# Nanobody variants against a YolD-like protein

This site on the YolD-like protein of Paenibacillus larvae poses a problem of mixed chemistry. Acidic and basic side chains lie among nonpolar ones across strands, loops and helices, so a nanobody must cover greasy surface while accommodating charges of both signs. Every structure and binding outcome described here is computed, and none is measured.

Target sequence: MDKNKDQTDHFFESTALTPELTKQILDKLQFEKLRRKKAIVTLHDQGLMHKAITESYRIHRPITLLIRLQTGETAEITGVVTGINQVLERIRMLHLNGMEWVPKDRIIGIKMELIS

Starting nanobody: EVQLVESGGGLVQAGGSLRLSCAASGFTVSGSPTDWYRQAPGKQRVVVASINRLGNTRYSNSVKGRFTISRDNAKNTVYLQMNSLKPEDTAVYYCAALVLEPSGYWVTYWGQGTQVTVSS

Here is the predicted structure of the unmutated complex.
């Protein structure tokens, strides 16, 4: 039986978040919040942003999403990608204040540290 | 207070049409992705149509070509036009919206659902 014969029926993959993994990710985010960073790059290219999102999902790397608000202002969400819904074009972010789905079309950039 | 209220469900013969409405209050639909889900008895709830803030639409393969999602920003309402209905379309239909709260976080809100029954 084809598990994905309807493009919206099986619409996301997500990290199985145990309490231990959740604590590890939140501790990393708290450390990154306090750490002085040397070089920050902002990605605007859709392909580069997709790679950053995928890497965050795969290896739990913190990233910062730049979100366009209705007011025209830009907000930041710093966290780890814990879910990807390719059909609905949304990603799930675990951050210090909780966990939420974010629509990809509201993401105008991704900030991340260059690791050298 | 955010609310979503579905209407327009009912009993219809196979091959017929219905238009569902999802009236939103407490936020503007133009800024929020809005989805239609359905849940048949004993089945899990699944998405059938979606519209994002840019107006791009997505459909499940089971409804593509027969259902159309649309948005009327002036009425703050999202619609699902269902044509060529089949008994397999029988379900409770829910609208859901992904809303950016003043806190800066996204929250999903659900309507109460509207029953659609398609008889042969």
């Amino acid at each position: 039986m084809d598990k994905n014969k309807d493009q919206t029926d099986h619409f996301f993959e997500s990290t199985a978040l145990t309490p231990e993994l959740t604590k590890q990710i939140l501790d990393k985010l708290q450390f990154e919040k306090l750490r002085r960073k040397k070089a920050i790059v902002t990605l605007h290219d859709q392909g580069l942003m997709h790679k950053a999102i995928t890497e965050s999902y795969r290896i739990h790397r913190p990233i910062t999403l730049l979100i366009r608000l209705q007011t025209g202002e830009t907000a930041e969400i710093t966290g780890v990608v814990t879910g990807i819904n390719q059909v609905l074009e949304r990603i799930r972010m675990l951050h210090l204040n909780g966990m939420e789905w974010v629509p990809k079309d509201r993401i105008i950039g991704i900030k991340m540290e260059l690791i050298s | 207070e955010v609310q979503l209220v579905e209407s327009g469900g009912g009993l219809v013969q196979a091959g017929g049409s219905l238009r569902l409405s999802c009236a939103a209050s407490g936020f503007t639909v133009s800024g929020s992705p809005t989805d239609w889900y359905r849940q048949a008895p004993g089945k899990q709830r699944v998405v059938v149509a979606s519209i994002n803030r840019l107006g791009n639409t997505r459909y499940s393969n089971s409804v593509k070509g027969r259902f159309t999602i649309s948005r009327d920003n002036a009425k703050n309402t999202v619609y699902l036009q269902m044509n060529s209905l089949k008994p397999e379309d029988t379900a409770v239909y829910y609208c859901a919206a992904l809303v950016l709260e003043p806190s800066g976080y996204w929250v999903t809100y659900w309507g109460q659902g509207t029953q659609v029954t398609v008889s042969s």

Numbering is sequential along each chain and follows no antibody scheme. All three of the nanobody's binding loops, CDR1, CDR2 and CDR3, meet the target. Each design modifies the incumbent, the best variant so far, and is compared with it.

## Around target Pro103, Arg90 and Glu89

The first design combines P33E in CDR1 with L98W in CDR3. Binder Pro33 rests on target Pro103, while Leu98 lies against target Arg90, Trp101 and Pro103. This variant should bind less tightly than the starting design. It has no reliable modelled position, though a charge and a bulky ring beside the same target proline may fit poorly.

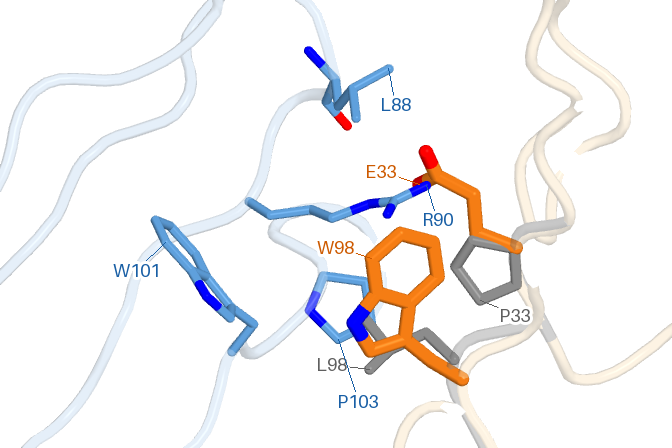
L98W and P33E laid onto the earlier pose near target Arg90, Trp101 and Pro103, with old side chains gray, new ones orange and target residues blue. These views use one predicted model apiece and draw its polar contacts as dashes; the text counts only contacts that most of the models share.

P33M replaces the same proline, and R58Y replaces a CDR2 arginine that forms a salt bridge with target Glu89. With both in place, binding is expected to decrease. The binder's placement is uncertain, and neither replacement can be blamed separately.

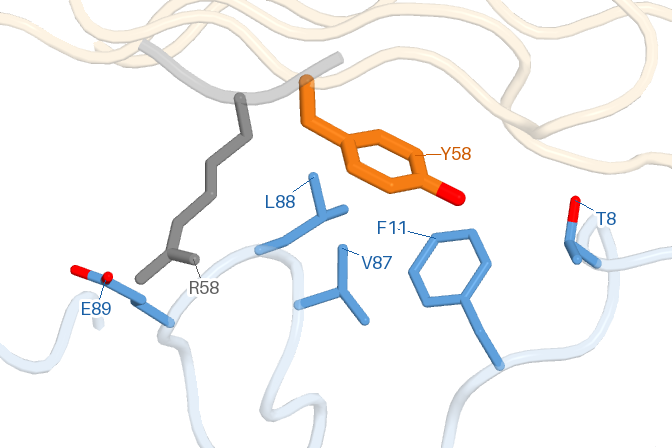
R58Y near target Phe11, Val87, Leu88 and Glu89.

## Beside target Leu69 and Gln70

L100Y and Y105K both alter CDR3. Binder Leu100 touches target Leu69, while Tyr105 lies against target His95, Asn97 and Glu100 and hydrogen-bonds to that asparagine. On evaluation, this binder is predicted to bind far more strongly, and it becomes the incumbent. The pose shifts, with Tyr100 still on target Leu69 and Lys105 only grazing target Glu100. A broader ring and a positive charge near an acid could each help, but their shares are unresolved.

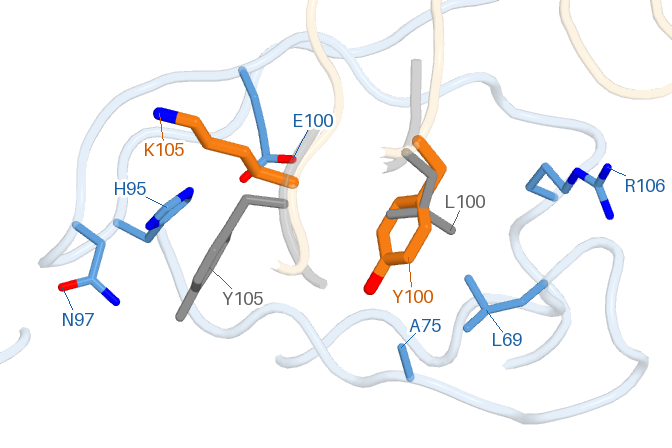
Y105K and L100Y with target Leu69, His95, Asn97 and Glu100.

G31Q adds a side chain in CDR1, where the glycine backbone hydrogen-bonds to target Arg106. Provided G31Q is present, the binder's hold is predicted to tighten, and the replacement is carried forward. Gln31 keeps the backbone bond, adds a hydrogen bond to target Arg106 and reaches target Gln70, which plausibly explains the gain. Binder Pro33 also comes against target Arg90.

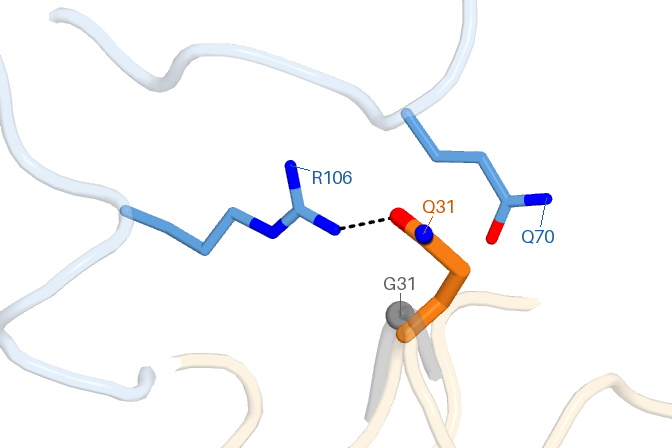
G31Q beside target Gln70 and Arg106.

Y100R exchanges the binder ring on target Leu69 for a flexible, charged side chain. The variant should bind less tightly than the incumbent. Arg100 still touches that leucine, but binder Trp106 loses contact with target Val102, so the cost may lie in neighbouring packing.

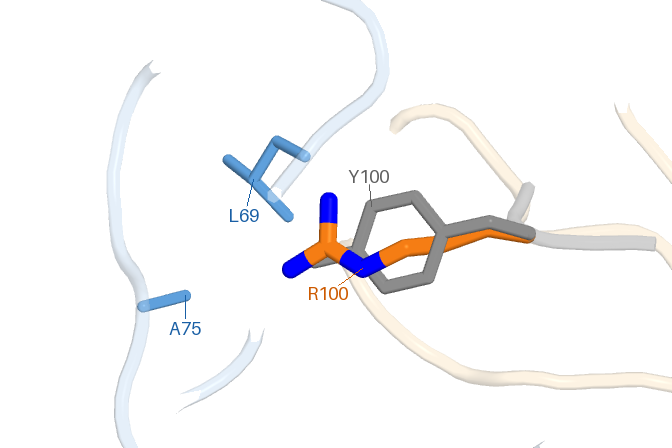
Y100R beside target Leu69 and Ala75.

## The charges of target Arg90, Glu100 and Arg106

D35Y replaces a CDR1 aspartate that touches target Leu88 and forms a salt bridge with target Arg90. Once it is made, binding is expected to fall sharply. Tyr35 keeps the leucine contact and hydrogen-bonds to the arginine, but the pose shifts. Binder Pro33 and Leu98 both leave target Arg90, while binder Asn52 gains a hydrogen bond to target Glu89. A large neutral ring seems a poor substitute for the compact acid.

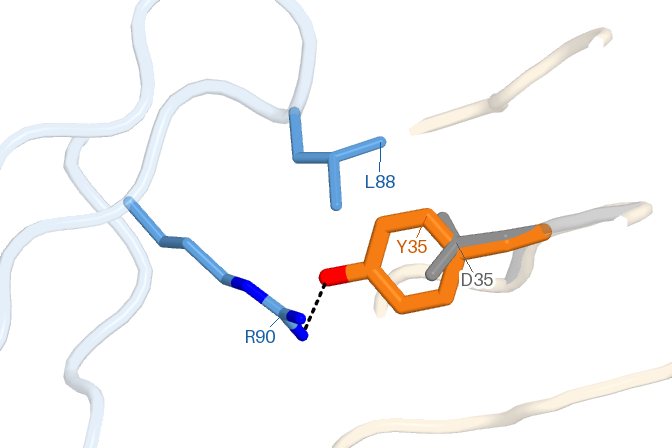
D35Y near target Leu88 and Arg90, with the old binder laid onto the new pose.

K105E reverses the charge of the binder lysine at the edge of target Glu100. Evaluated against the incumbent, this design has much weaker predicted binding. The new glutamate makes equally marginal contact, so the likely cause is attraction turning into repulsion, which needs no close packing.

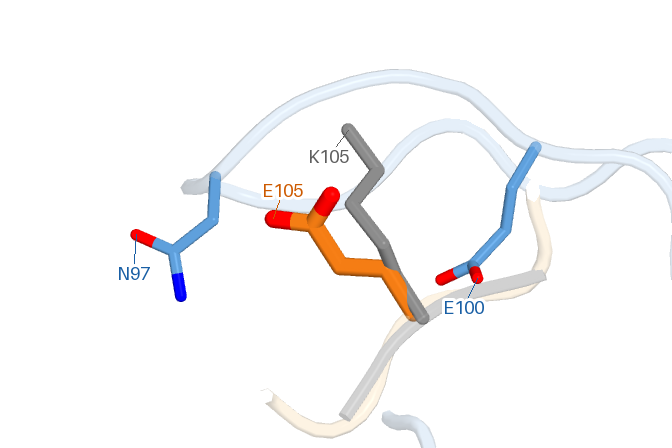
K105E near target Asn97 and Glu100.

Q31G removes the binder side chain that meets target Gln70 and Arg106, and S32D replaces a neighbouring serine with no lasting target contact. With this pair present, the modelled hold loosens. Gly31 retains the backbone bond and Asp32 forms a salt bridge with target Arg106, but binder Leu98 loses target Arg90. The new ion pair apparently fails to repay what is lost.

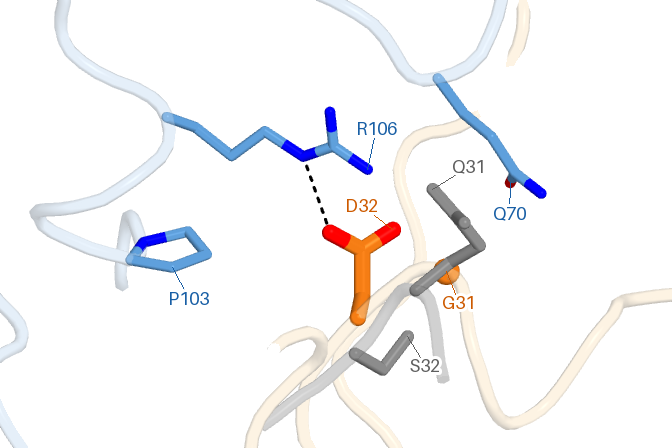
Q31G and S32D with target Gln70, Pro103 and Arg106.

## Across the three binding loops

D35I and Y100P replace the binder aspartate on target Leu88 and Arg90 and the tyrosine on target Leu69. This variant should bind far less tightly than the incumbent. No dependable arrangement of the complex emerges. Isoleucine cannot form the salt bridge and proline may distort CDR3, so either could contribute.

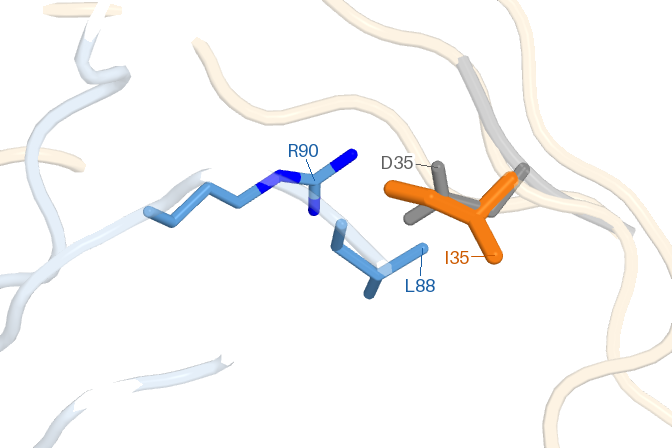
D35I laid onto the earlier pose beside target Leu88 and Arg90.

P33T changes the binder proline lying on target Arg90 and Pro103, while N52R lengthens a CDR2 residue that skims target Glu89 and Asp105. Taken together, they are expected to reduce binding greatly. The nearby acids might seem to suit arginine, but the pose is too uncertain to show any pairing or to explain the loss.

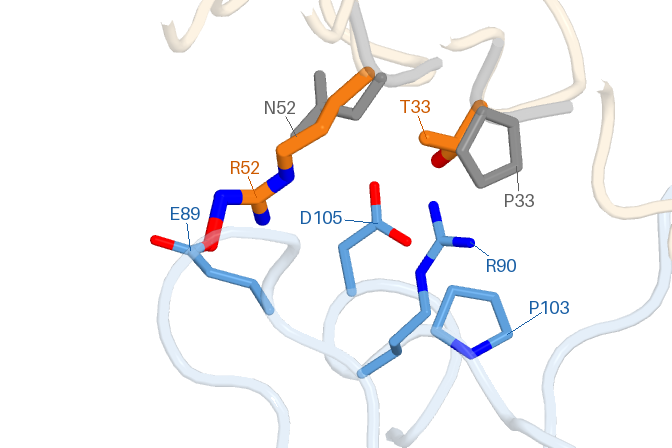
N52R and P33T among target Glu89, Arg90, Pro103 and Asp105.

S103D and K105P alter a CDR3 serine without a regular target partner and the lysine near target Glu100. The resulting binder is computed to bind more weakly. Its Asp103 finds no stable contact either, while Pro105 settles against target Glu100. Making the loop more negative near that acid may be the cost, although proline also restricts the backbone.

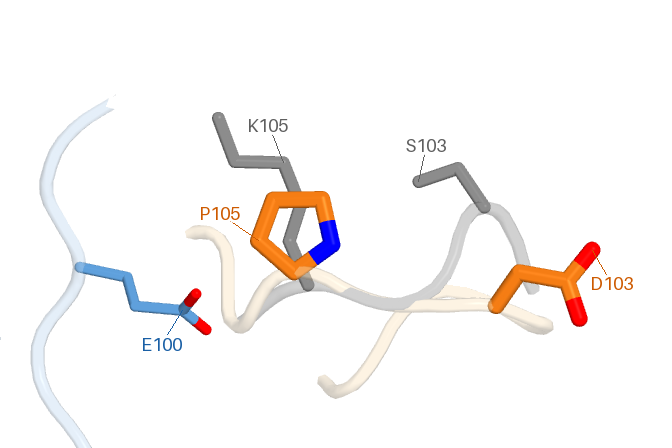
K105P and S103D with target Glu100.

R53E in CDR2 comes with Y100G, which removes the ring on target Leu69. Binder Arg53 lies against target Asp105, forming a salt bridge and bonding to its backbone, and also touches the like-charged target Arg106. With both replacements, the hold is predicted to loosen severely. The binder cannot be placed reliably; an acid facing an acid and the loss of CDR3 packing are both plausible causes.

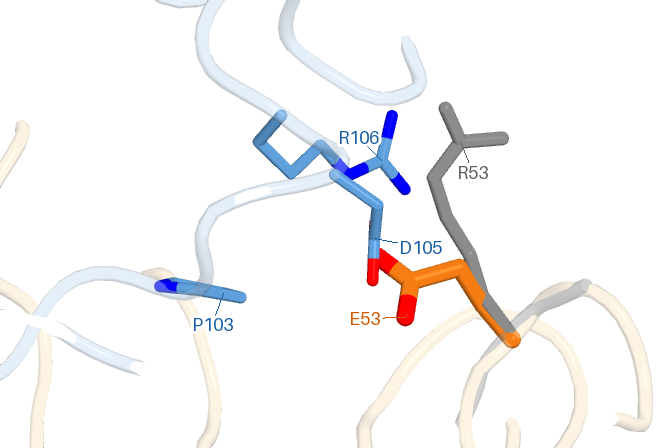
R53E laid onto the earlier pose near target Pro103, Asp105 and Arg106.

## CDR2 and its neighbours

S32Y enlarges the CDR1 serine that lacks a steady partner, and R58H replaces the binder arginine paired with target Glu89. This variant should bind more tightly, and it becomes the incumbent. Tyr32 lies against target Gln70 and hydrogen-bonds to it, His58 meets target Val87, and binder Trp106 gains target Ile67. The added contacts appear to outweigh the lost salt bridge, though neither replacement is tested alone.

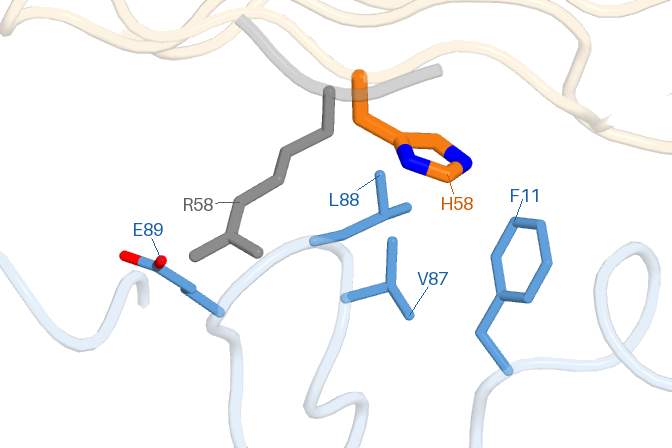
R58H near target Phe11, Val87, Leu88 and Glu89.

R53H shortens the binder residue on target Asp105 and Arg106, while H58R returns arginine to the position touching target Val87. Once both are included, binding is expected to decrease. Arg58 recovers its salt bridge with target Glu89. His53 keeps both neighbours and hydrogen-bonds to target Asp105, but lacks the ion pair, which may matter. Binder Gln31 also loses its side-chain bond to target Arg106, and binder Pro33 leaves target Pro103.

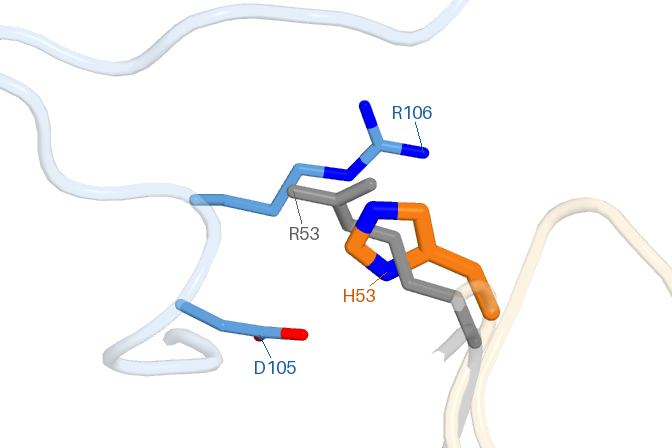
R53H beside target Asp105 and Arg106.

## Over the target strands

K105R and W106N change adjacent CDR3 residues. Binder Lys105 brushes target Asn97, Met99 and Glu100. Binder Trp106 covers target Ile67, Glu100, Val102, Pro103 and Arg106, with a backbone hydrogen bond to that glutamate. On evaluation, predicted binding is far weaker, and no trustworthy pose results. Since arginine preserves the charge, losing the broad indole is the likelier cause, though this design does not isolate it.

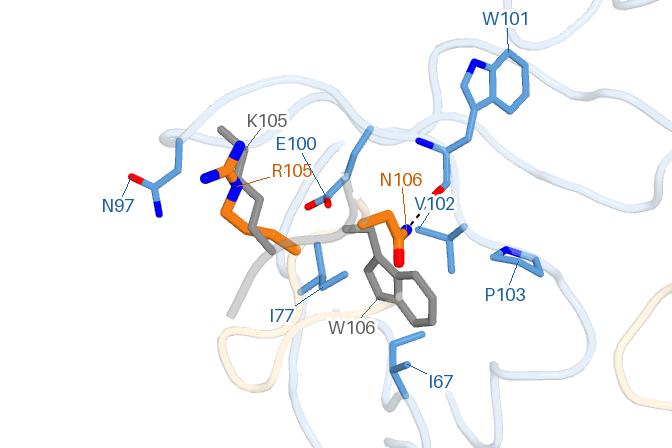
W106N and K105R with target Ile67, Glu100, Val102 and Pro103.

P33I alone replaces the binder proline against target Arg90 and Pro103. Provided isoleucine is present, the modelled hold loosens greatly. The pose shifts, and Ile33 keeps only the arginine contact. Binder Gln31 loses its side-chain bond to target Arg106, and binder Leu98 parts from target Arg90. Proline's compact shape and constrained backbone probably matter more than nonpolar character alone.

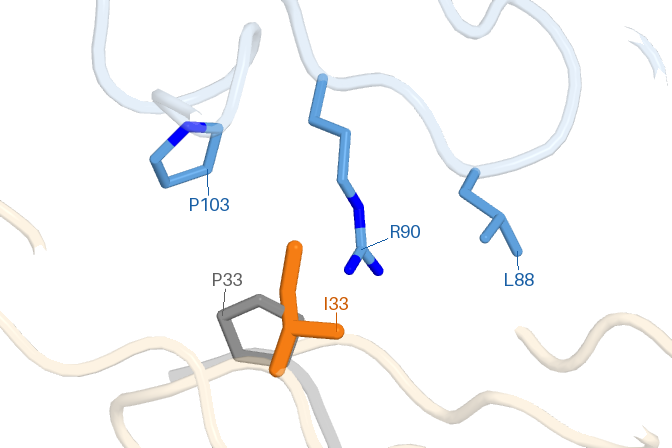
P33I near target Leu88, Arg90 and Pro103.

Y100R again replaces the tyrosine on target Leu69, now in a binder carrying Tyr32 and His58. The variant should bind about as well as the incumbent, which stays. Arg100 maintains the leucine contact, while binder Tyr32 loses its packing against target Gln70 and binder Trp106 loses target Ile67. These contacts do not explain why arginine is tolerated here but costly earlier.

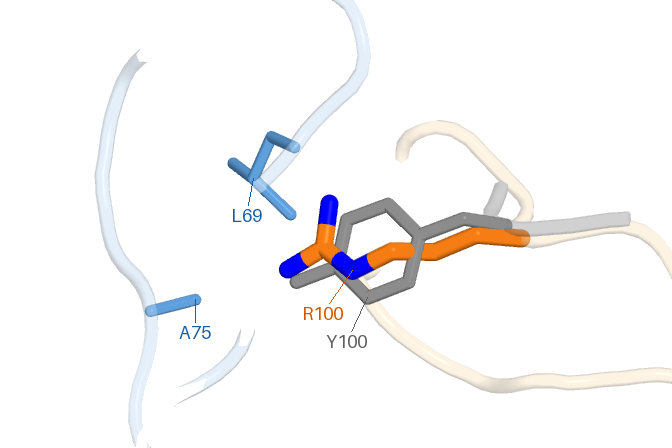
Y100R with target Leu69 and Ala75.

D35T removes the binder acid paired with target Arg90, and G104D puts an acid at a CDR3 position with no persistent target contact. With both considered, binding is expected to drop steeply. The complex has no well-defined geometry. Loss of the salt bridge would fit the other replacements of binder Asp35, but the added loop charge may also hurt.

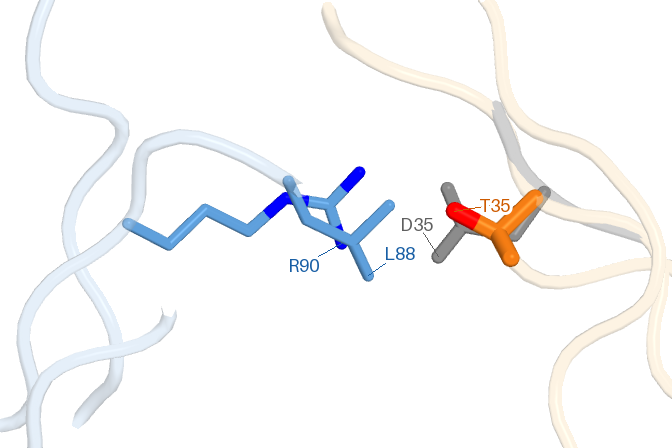
D35T laid onto the earlier pose beside target Leu88 and Arg90.

## The whole interface

The best design of the series carries G31Q, S32Y, R58H, L100Y and Y105K. Its modelled interface is well defined, and it is predicted to bind far more strongly than the start.

Final nanobody: EVQLVESGGGLVQAGGSLRLSCAASGFTVSQYPTDWYRQAPGKQRVVVASINRLGNTHYSNSVKGRFTISRDNAKNTVYLQMNSLKPEDTAVYYCAALVYEPSGKWVTYWGQGTQVTVSS

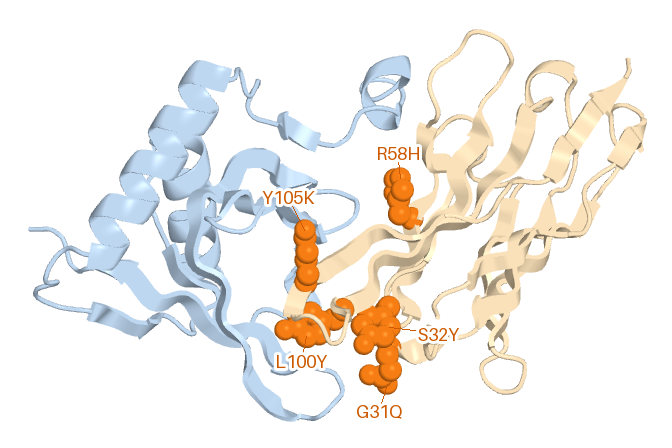
The whole final complex, with the target pale blue, the binder pale orange and side chains that differ from the start as orange spheres.

The predictions favor a compact proline at binder position 33 against target Arg90 and Pro103, a short acid at 35 paired with that arginine, and a broad tryptophan at 106 over target Ile67, Val102 and Pro103. They also favor keeping binder Leu98 against target Trp101 and binder Arg53 opposite target Asp105. Single replacements support the choices at 33 and 35, whereas the others rest on paired changes.

Around this core, the predictions favor binder Gln31 reaching target Gln70 and Arg106, and binder Tyr32 together with His58. Tyrosine suits binder position 100 on target Leu69, although arginine matches it in one background, and lysine suits binder position 105 near target Glu100. They argue against an acid at that lysine's position, a bulkier side chain in place of binder Pro33, and a neutral one in place of binder Asp35. An added salt bridge does not ensure better predicted binding when neighbouring contacts are lost along with it.